# Fitting a two-helix minibinder to a tetratricopeptide repeat

How does a small protein grip a surface that offers few large hydrophobic side chains? The target here, a bacterial tetratricopeptide repeat protein, presents a helical face on which tyrosines, alanines and an isoleucine lie among amides and charged groups. A binder has to cover the nonpolar parts without depriving their polar neighbors of hydrogen-bond partners.

Target sequence: MVYDDIGQPQKALDYYNQALPISQEAGDRPQEATTLNNIGKVYNDIEQQQKALDYFNQALPISREVSDRSGEAVTLNNIGLVYDDIGQPQKALDY

Starting binder, 63 residues: SLRRLLSLLNDARGDAELSEASYLRAREEEGEDSPTTKRRRAVFPIFIGFFADQEEVVAEALQ

Predicted structure:
Amino acid sequence: MVYDDIGQPQKALDYYNQALPISQEAGDRPQEATTLNNIGKVYNDIEQQQKALDYFNQALPISREVSDRSGEAVTLNNIGLVYDDIGQPQKALDY
Amino acid sequence: SLRRLLSLLNDARGDAELSEASYLRAREEEGEDSPTTKRRRAVFPIFIGFFADQEEVVAEALQ
């Protein structure tokens, strides 16, 4: 069986969508933030940039809440890359 | 592409490691039977399954 690039991102989303509500119910904020960021990365890879931004913007305040500066920096960089890709580089610079 | 597959594999590994750490913290702080500990224990198999699937996909891509 040969995977294509579009089939594998959908499988990743399926796993993340199973895990996310459980982590939320458990109050596992670090896992929640990481999962949300990783979902955003998958949406950006399949060129659904608005959905990617929606997930990154959900992850960012949680990374700040748990004082995960490394995770916060990664998420901010990802937001900037999306804004650059959609032709809004001034917003990319703000991040 | 192979680069995207490797990125997903690395993400899956990190997610599994994080879920294990979160479970162990809850177990130490609240005990094995707390609802928080039980919920965190349930997340780990999801990420282990994801990681195992990505390992298989990457191995096939390298052939």

All structures and outcomes described here are computed, and none is measured. Each step applies its swaps to the template, meaning the best design so far, and is compared with it.

The binder meets the target with two helices. Helix 1 runs past the target's Asp45, Lys41, Asn38, Gln31 and Asp28. Helix 2 returns along the target's Ala26, Ile22, Ala19, Tyr16, Tyr15 and Gln8. Swaps always refer to binder residues.

## The polar middle of helix 1

Step 1, Asp11→Gln/Leu18→Glu, is predicted to bind more weakly than the starting design. In the template, Asp11 forms a salt bridge with the target's Lys41 and rests against its Asn38, while Leu18 lies on the target's Gln31 and Thr34. The variant cannot be placed reliably, so its contacts are unknown. Glutamine gives up the charge that complements the lysine, and glutamate brings a charge to a place held by hydrocarbon. Either could be costly.

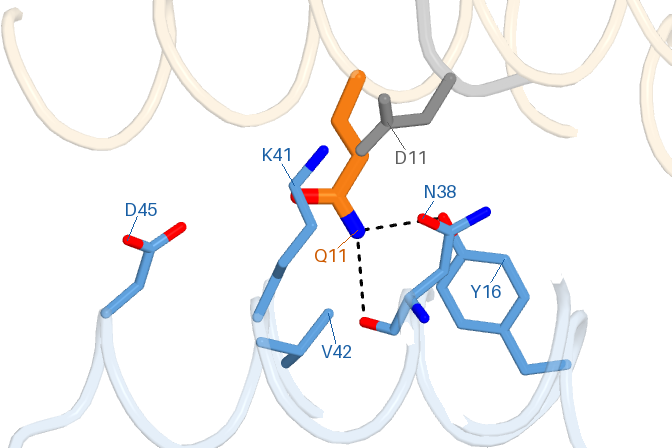
Asp11→Gln near the target's Asn38 and Lys41, with the old side chain in gray, the new one in orange and target residues in blue. Here and below, any dashes link polar atoms that lie close in one sampled model; the text counts only contacts that most of the models share.

Step 2, Asp15→Thr/Glu60→Phe, is predicted to be harmless but brings no gain. Asp15 hydrogen-bonds to the target's Tyr16 and Asn38, whereas threonine only grazes them. At the end of helix 2, Glu60 hardly reaches the target, and phenylalanine there finds the target's Met1. The new contact may offset the lost hydrogen bonds, or neither may matter much. The starting design remains the template.

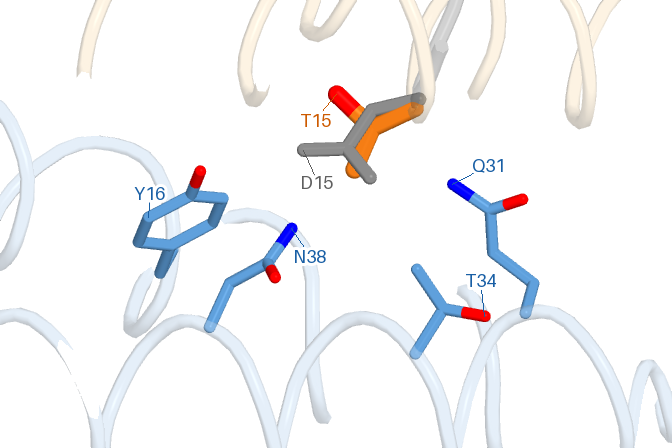
Asp15→Thr beside the target's Tyr16, Gln31, Thr34 and Asn38.

Step 3, Asp15→Ser/Arg40→Lys, is predicted to improve binding. Serine keeps the hydrogen bond to the target's Asn38 and gives up the one to Tyr16. On helix 2, Lys40 touches the target's Asp28, as arginine did, and adds Ala26. Its neighbor Arg39 gains a salt bridge to the target's Glu25, and the binder's Leu8 settles on the target's Gln8, although Phe47 leaves the target's Gln31.

A small hydroxyl side chain may suit position 15 because it can satisfy the amide without the cost of stripping water from a carboxylate. The credit cannot be divided between the swaps, and both enter the new template.

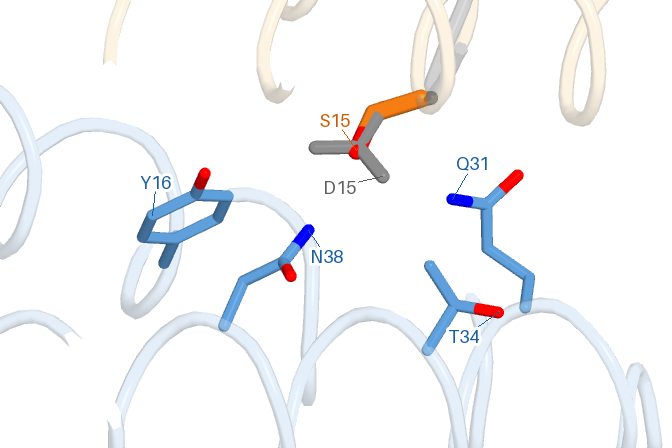
Asp15→Ser with the target's Tyr16, Gln31, Thr34 and Asn38.

## Around the target's Gln8, Tyr15 and Gln31

With Leu8→Phe/Gln54→Tyr, step 4 is predicted to bind far more weakly. Both original residues meet the target's Gln8, Leu8 by nonpolar contact from helix 1 and Gln54 by a hydrogen bond from helix 2. No dependable complex emerges for the variant. Aromatic rings converging on this spot may crowd the target or disturb the way the binder's helices fit together.

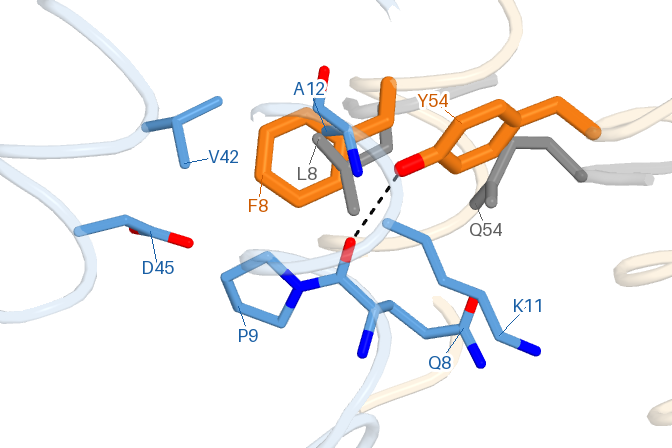
Leu8→Phe and Gln54→Tyr around the target's Gln8, Pro9, Lys11 and Ala12.

Step 5, Leu18→Pro/Gly49→Arg, underperforms badly in silico. Leu18 covers the target's Gln31 and Thr34, and Gly49 just brushes its Tyr15. The variant's position on the target is uncertain, but general chemistry suggests a cause. Proline has no backbone NH to donate and tends to bend or break a helix. Arginine also needs much more room than glycine, so both swaps are suspect.

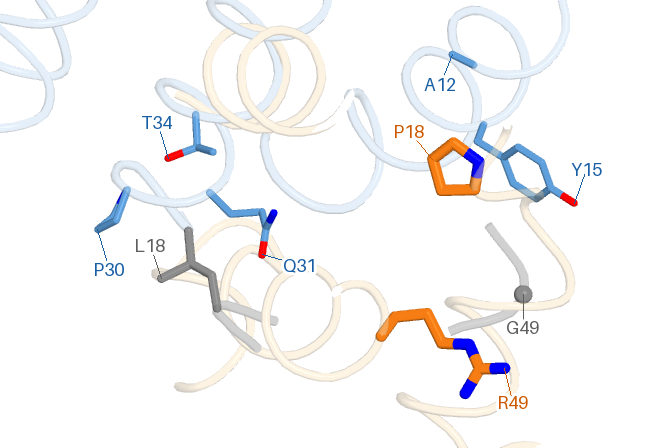
Leu18→Pro and Gly49→Arg near the target's Tyr15, Gln31 and Thr34, with the variant laid onto the earlier design's pose.

## Helix 2 and the target's Glu25–Asp28 edge

Step 6, Leu8→Ile/Lys40→Tyr, is predicted to be very harmful. Isoleucine at position 8 only skims the target's Gln8, on which leucine rested. Tyr40 still lies against the target's Ala26 and Asp28, and the binder's Val43 and Phe47 even gain contacts, so contacts alone do not explain a drop this large. Possible causes are the loss of a positive charge beside an acidic residue and the poorer fit of a β-branched side chain in helix 1.

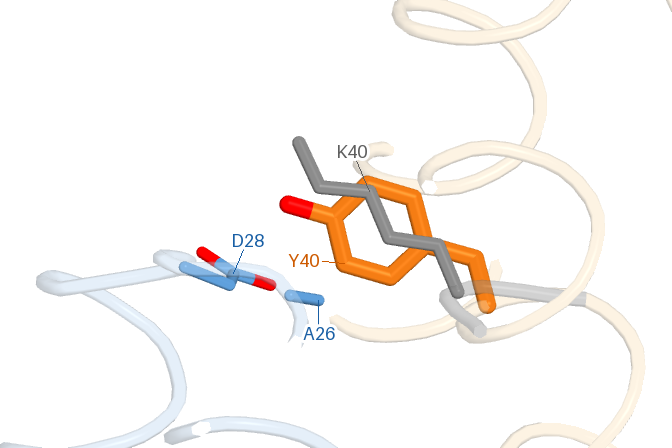
Lys40→Tyr next to the target's Ala26 and Asp28.

In step 7, Arg39→Met/Ile46→Gln is predicted to impair binding severely. Arg39 lays its aliphatic stem along the target's Glu25 and Ala26 and pairs its charge with Glu25. Ile46 covers the target's Tyr15, Gln18 and Ala19. The modelling finds no convincing arrangement for the variant. Methionine can imitate the stem but not the charge, and glutamine puts an amide on a largely nonpolar patch, so the pair plausibly weakens both kinds of interaction.

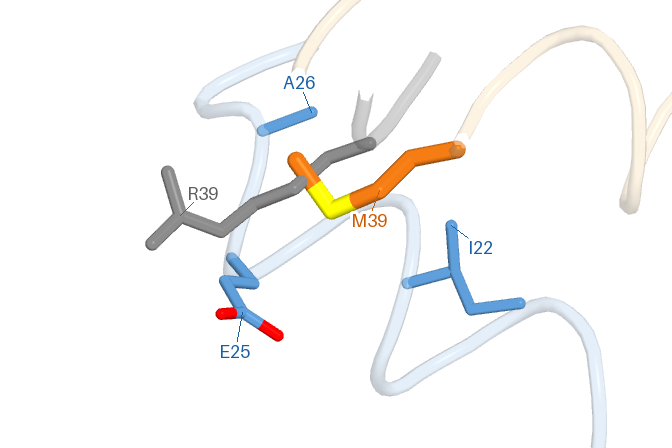
Arg39→Met facing the target's Ile22, Glu25 and Ala26.

Step 8, Lys40→Ser/Phe50→Glu, is also predicted to bind much more weakly. Phe50 spans the target's Ala12, Tyr15 and Tyr16, while Lys40 reaches its Ala26 and Asp28. In the variant the binder shifts, leaving Glu50 at the fringe of the target's Lys11 and Ser40 scarcely reaching its Ile22. Helix 1 makes new contacts but loses old ones at Leu8, Asp11 and Leu18. A carboxylate is expensive to bury between tyrosines, which could explain the movement, though the shortened side chain at 40 may contribute.

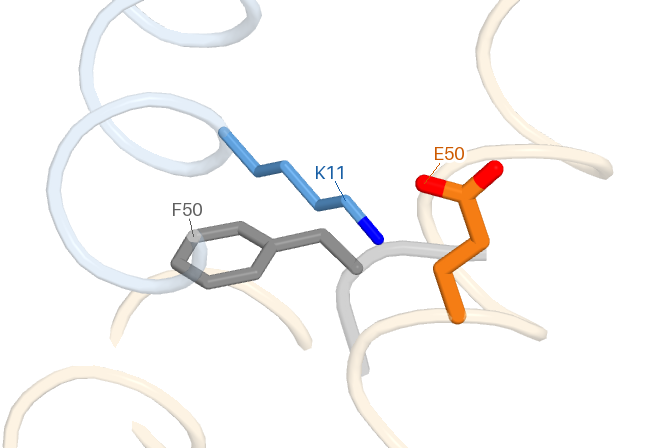
Phe50→Glu near the target's Lys11, with the old binder laid onto the new pose.

## Positions away from the contact surface

Step 9, Glu20→Gln/Pro45→Phe, is predicted to bind far more tightly. Neither position makes steady contact with the target, before or after. The differences appear elsewhere on helix 2: Arg39 now lies on the target's Ile22, and Val43 and Phe47 both reach its Gln31. The hydrogen bond from Gln54 to the target's Gln8 disappears.

The effect seems to be indirect. Pro45 sits within helix 2, close to Val43, Ile46 and Phe47, and replacing it restores a backbone NH that could make the helix more regular. Gln20 removes a negative charge, which might also help against an acidic target. Neither swap is tested alone, and the template takes up both.

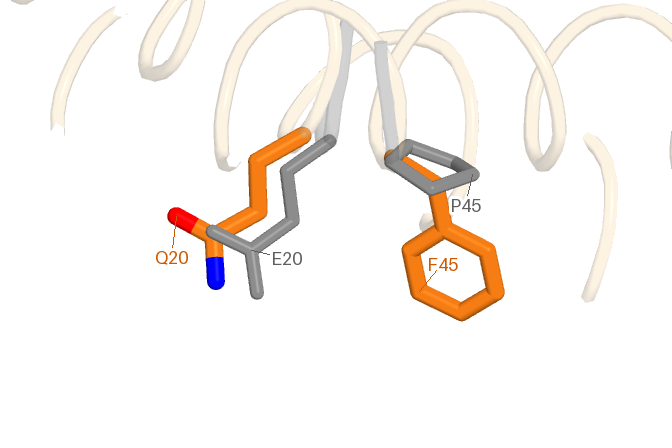
Glu20→Gln and Pro45→Phe, with no target residue close enough to be drawn.

## Along the target's Gln31 and its tyrosines

Step 10, Leu18→Thr/Ser22→Arg, underperforms in silico. Arg22 replaces serine's hydrogen bond to the target's Asp28 with a salt bridge and also contacts its Pro30. Threonine, however, is only marginally in touch with the target's Gln31, where leucine covered both Gln31 and Thr34. The binder's Phe47 loses Gln31 as well. An exposed salt bridge competes with water and may be too small a return for the lost coverage.

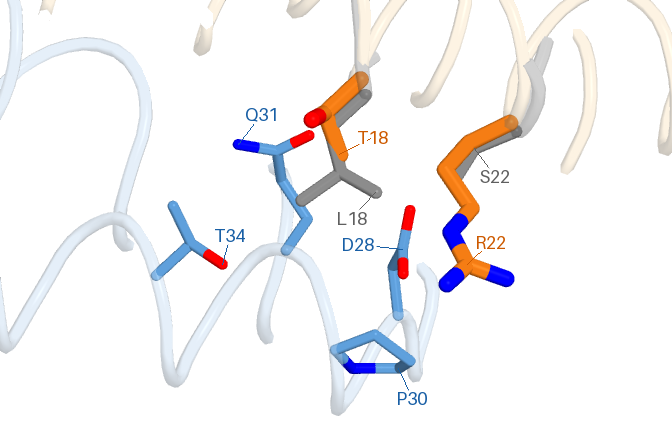
Leu18→Thr and Ser22→Arg with the target's Asp28, Pro30, Gln31 and Thr34.

For step 11, Asp11→Ser/Phe50→Ile, the prediction is much weaker binding. Serine cannot reproduce Asp11's salt bridge with the target's Lys41. Isoleucine is hydrophobic but lacks the broad ring that Phe50 lays across the target's Ala12, Tyr15 and Tyr16. With no trustworthy model of the complex, it is unclear whether charge or shape matters more.

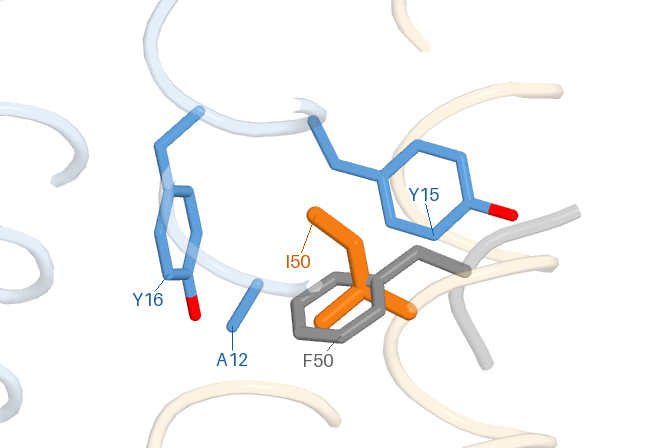
Phe50→Ile against the target's Ala12, Tyr15 and Tyr16.

Step 12, Leu18→Met/Asp53→Met, leaves predicted binding about the same. Met18 covers the target's Gln31 and Thr34 just as leucine does. On helix 2, Met53 trades aspartate's hydrogen bond to the target's Tyr15 for nonpolar contact with the same residue. The binder's Gln54 regains its bond to the target's Gln8, while Phe47 slips off Gln31. Position 18 seems to accept another long nonpolar side chain, and the tyrosine seems to accept either kind of partner. The template stays as it is.

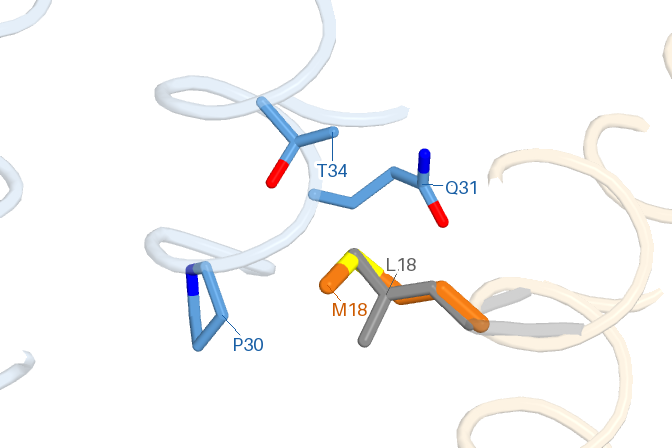
Leu18→Met over the target's Pro30, Gln31 and Thr34.

Step 13, Leu18→Gln/Ala26→Arg, is predicted to impair binding sharply. The binder's Ala26 has no lasting contact with the target, whereas Leu18 sits on the target's Gln31 and Thr34, and the variant has no well-defined placement. Glutamine is close to methionine in length but polar, which suggests that position 18 needs hydrophobic character as well as reach. Even residues as polar as glutamine and threonine have carbon surfaces to cover. An indirect effect of Arg26 remains possible.

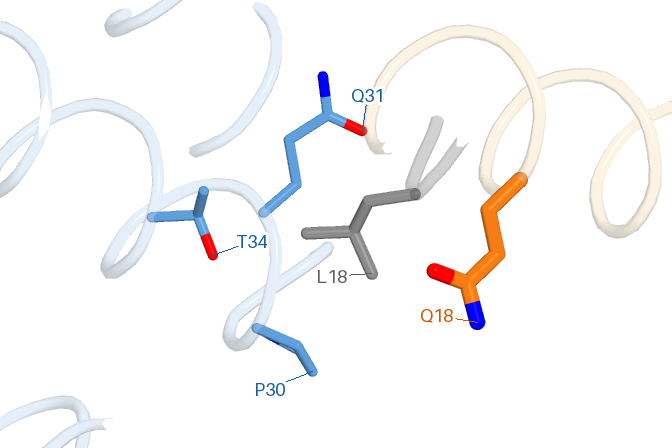
Leu18→Gln beside the target's Pro30, Gln31 and Thr34.

## The center of helix 2 and its flanks

Step 14, Lys40→Asn/Phe47→Trp, falls far below the template in silico. Phe47 fits among the target's Tyr16, Ala19 and Gln31, and Lys40 lies against its Ala26 and Asp28. The prediction does not settle on a bound arrangement. Tryptophan may be too bulky for the central space, while asparagine removes both length and positive charge at the edge.

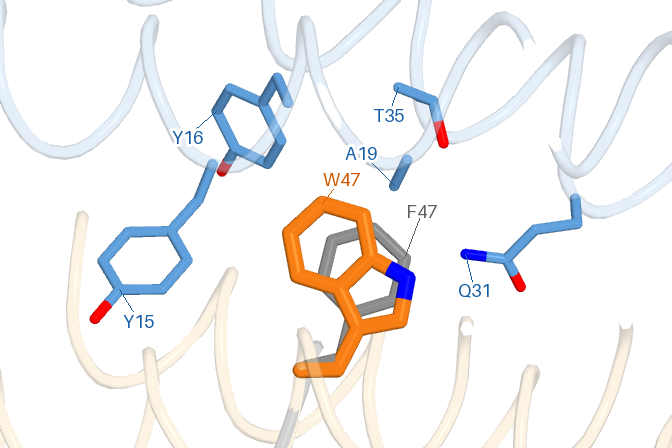
Phe47→Trp among the target's Tyr15, Tyr16, Ala19, Gln31 and Thr35.

In step 15, Ala12→Val/Arg39→Ile is predicted to be harmful. Like the alanine it replaces on helix 1, Val12 only brushes the target's Tyr16. Ile39 retains contact with the target's Ile22, Glu25 and Ala26 but cannot form the salt bridge to Glu25. The binder's Leu8 gains contacts, while Ser19 loses its backbone hydrogen bond to the target's Gln31 and Lys40 leaves Asp28. Together with step 7, this suggests that arginine's charge adds something that nonpolar contact cannot supply.

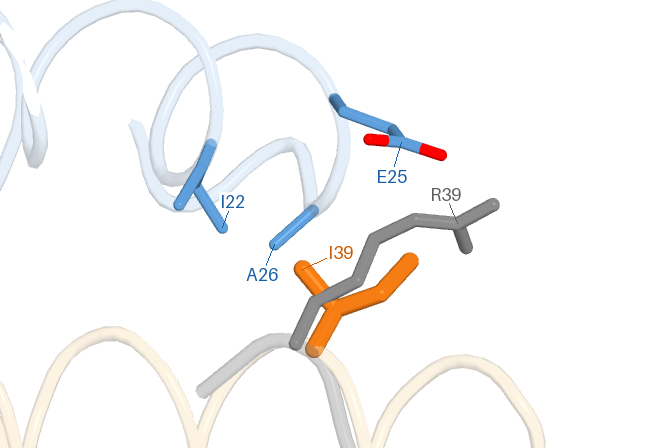
Arg39→Ile with the target's Ile22, Glu25 and Ala26.

## The start of helix 1 and the central ring

Step 16, Arg4→Tyr/Phe47→His, is predicted to bind more weakly. Tyr4 exchanges arginine's hydrogen bond to the backbone of the target's Asp45 for contact with Pro9 and Asp45. His47 stays on the target's Tyr16 and Ala19 and now hydrogen-bonds to its Gln31. That bond may not repay the cost of burying a smaller, more polar ring, although this step alone cannot separate the swaps.

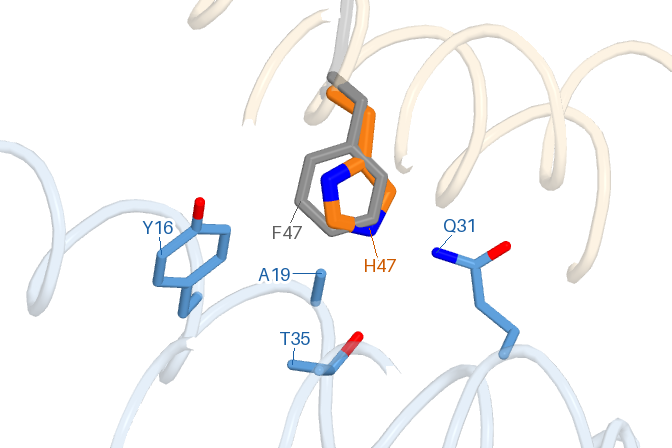
Phe47→His among the target's Tyr16, Ala19, Gln31 and Thr35.

Step 17, Arg4→Tyr/Leu5→Tyr, is predicted to be harmless, with no clear gain. Tyr4 again rests on the target's Pro9 and Asp45. Tyr5 keeps leucine's contact with the target's Gln8 and adds its Tyr3. This end of the helix appears to have room for rings. Because Tyr4 is tolerated here, His47 becomes the likelier cause of the loss in step 16, unless Tyr5 is compensating. These swaps are not carried forward.

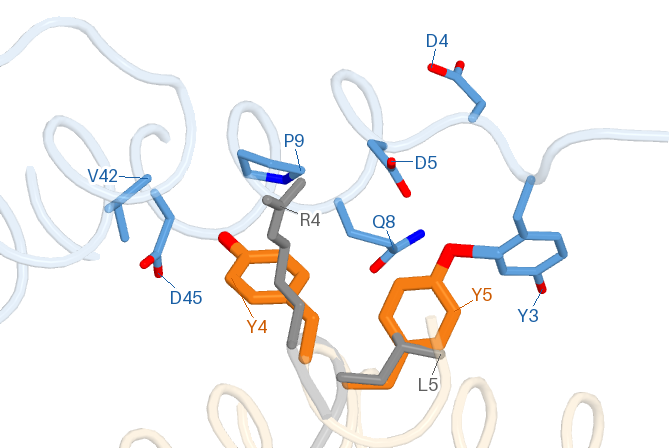
Arg4→Tyr and Leu5→Tyr near the target's Tyr3, Gln8, Pro9 and Asp45.

## What the target asks of a binder

The best design is the template from step 9, carrying Asp15→Ser/Glu20→Gln/Arg40→Lys/Pro45→Phe. It is predicted to bind far more tightly than the starting design, and its interface is modelled with confidence.

Final sequence: SLRRLLSLLNDARGSAELSQASYLRAREEEGEDSPTTKRKRAVFFIFIGFFADQEEVVAEALQ

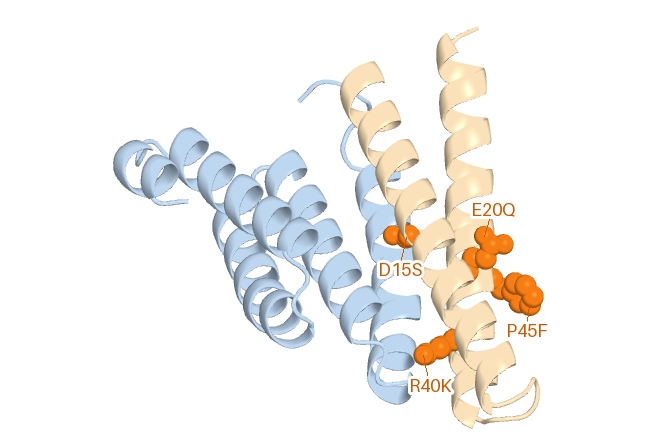
The whole final complex, with the target in pale blue, the binder in pale orange and the side chains that differ from the start as orange spheres.

Since every step pairs its swaps, preferences at single positions are inferences. The predictions favor a nonpolar center on helix 2: Phe47 against the target's Tyr16, Ala19 and Gln31, Phe50 across its Ala12, Tyr15 and Tyr16, and aliphatic Val43 and Ile46 alongside. On helix 1, they favor leucine at 8 on the target's Gln8, and leucine or methionine at 18 over its Gln31 and Thr34.

Around this center, they favor matched polar groups: the binder's Asp11 for the target's Lys41, Ser15 for Asn38, Arg39 for Glu25, and Lys40 beside Asp28. Binder positions 4, 5, 53 and 60 look more permissive.

The predictions argue against proline within either helix, short or polar side chains at 18, changes of ring size or polarity at 47 and 50, and loss of the charges at 11, 39 and 40. They also favor attention to residues that do not touch the target, since the largest predicted gain comes from such positions, possibly through a better-formed helix 2.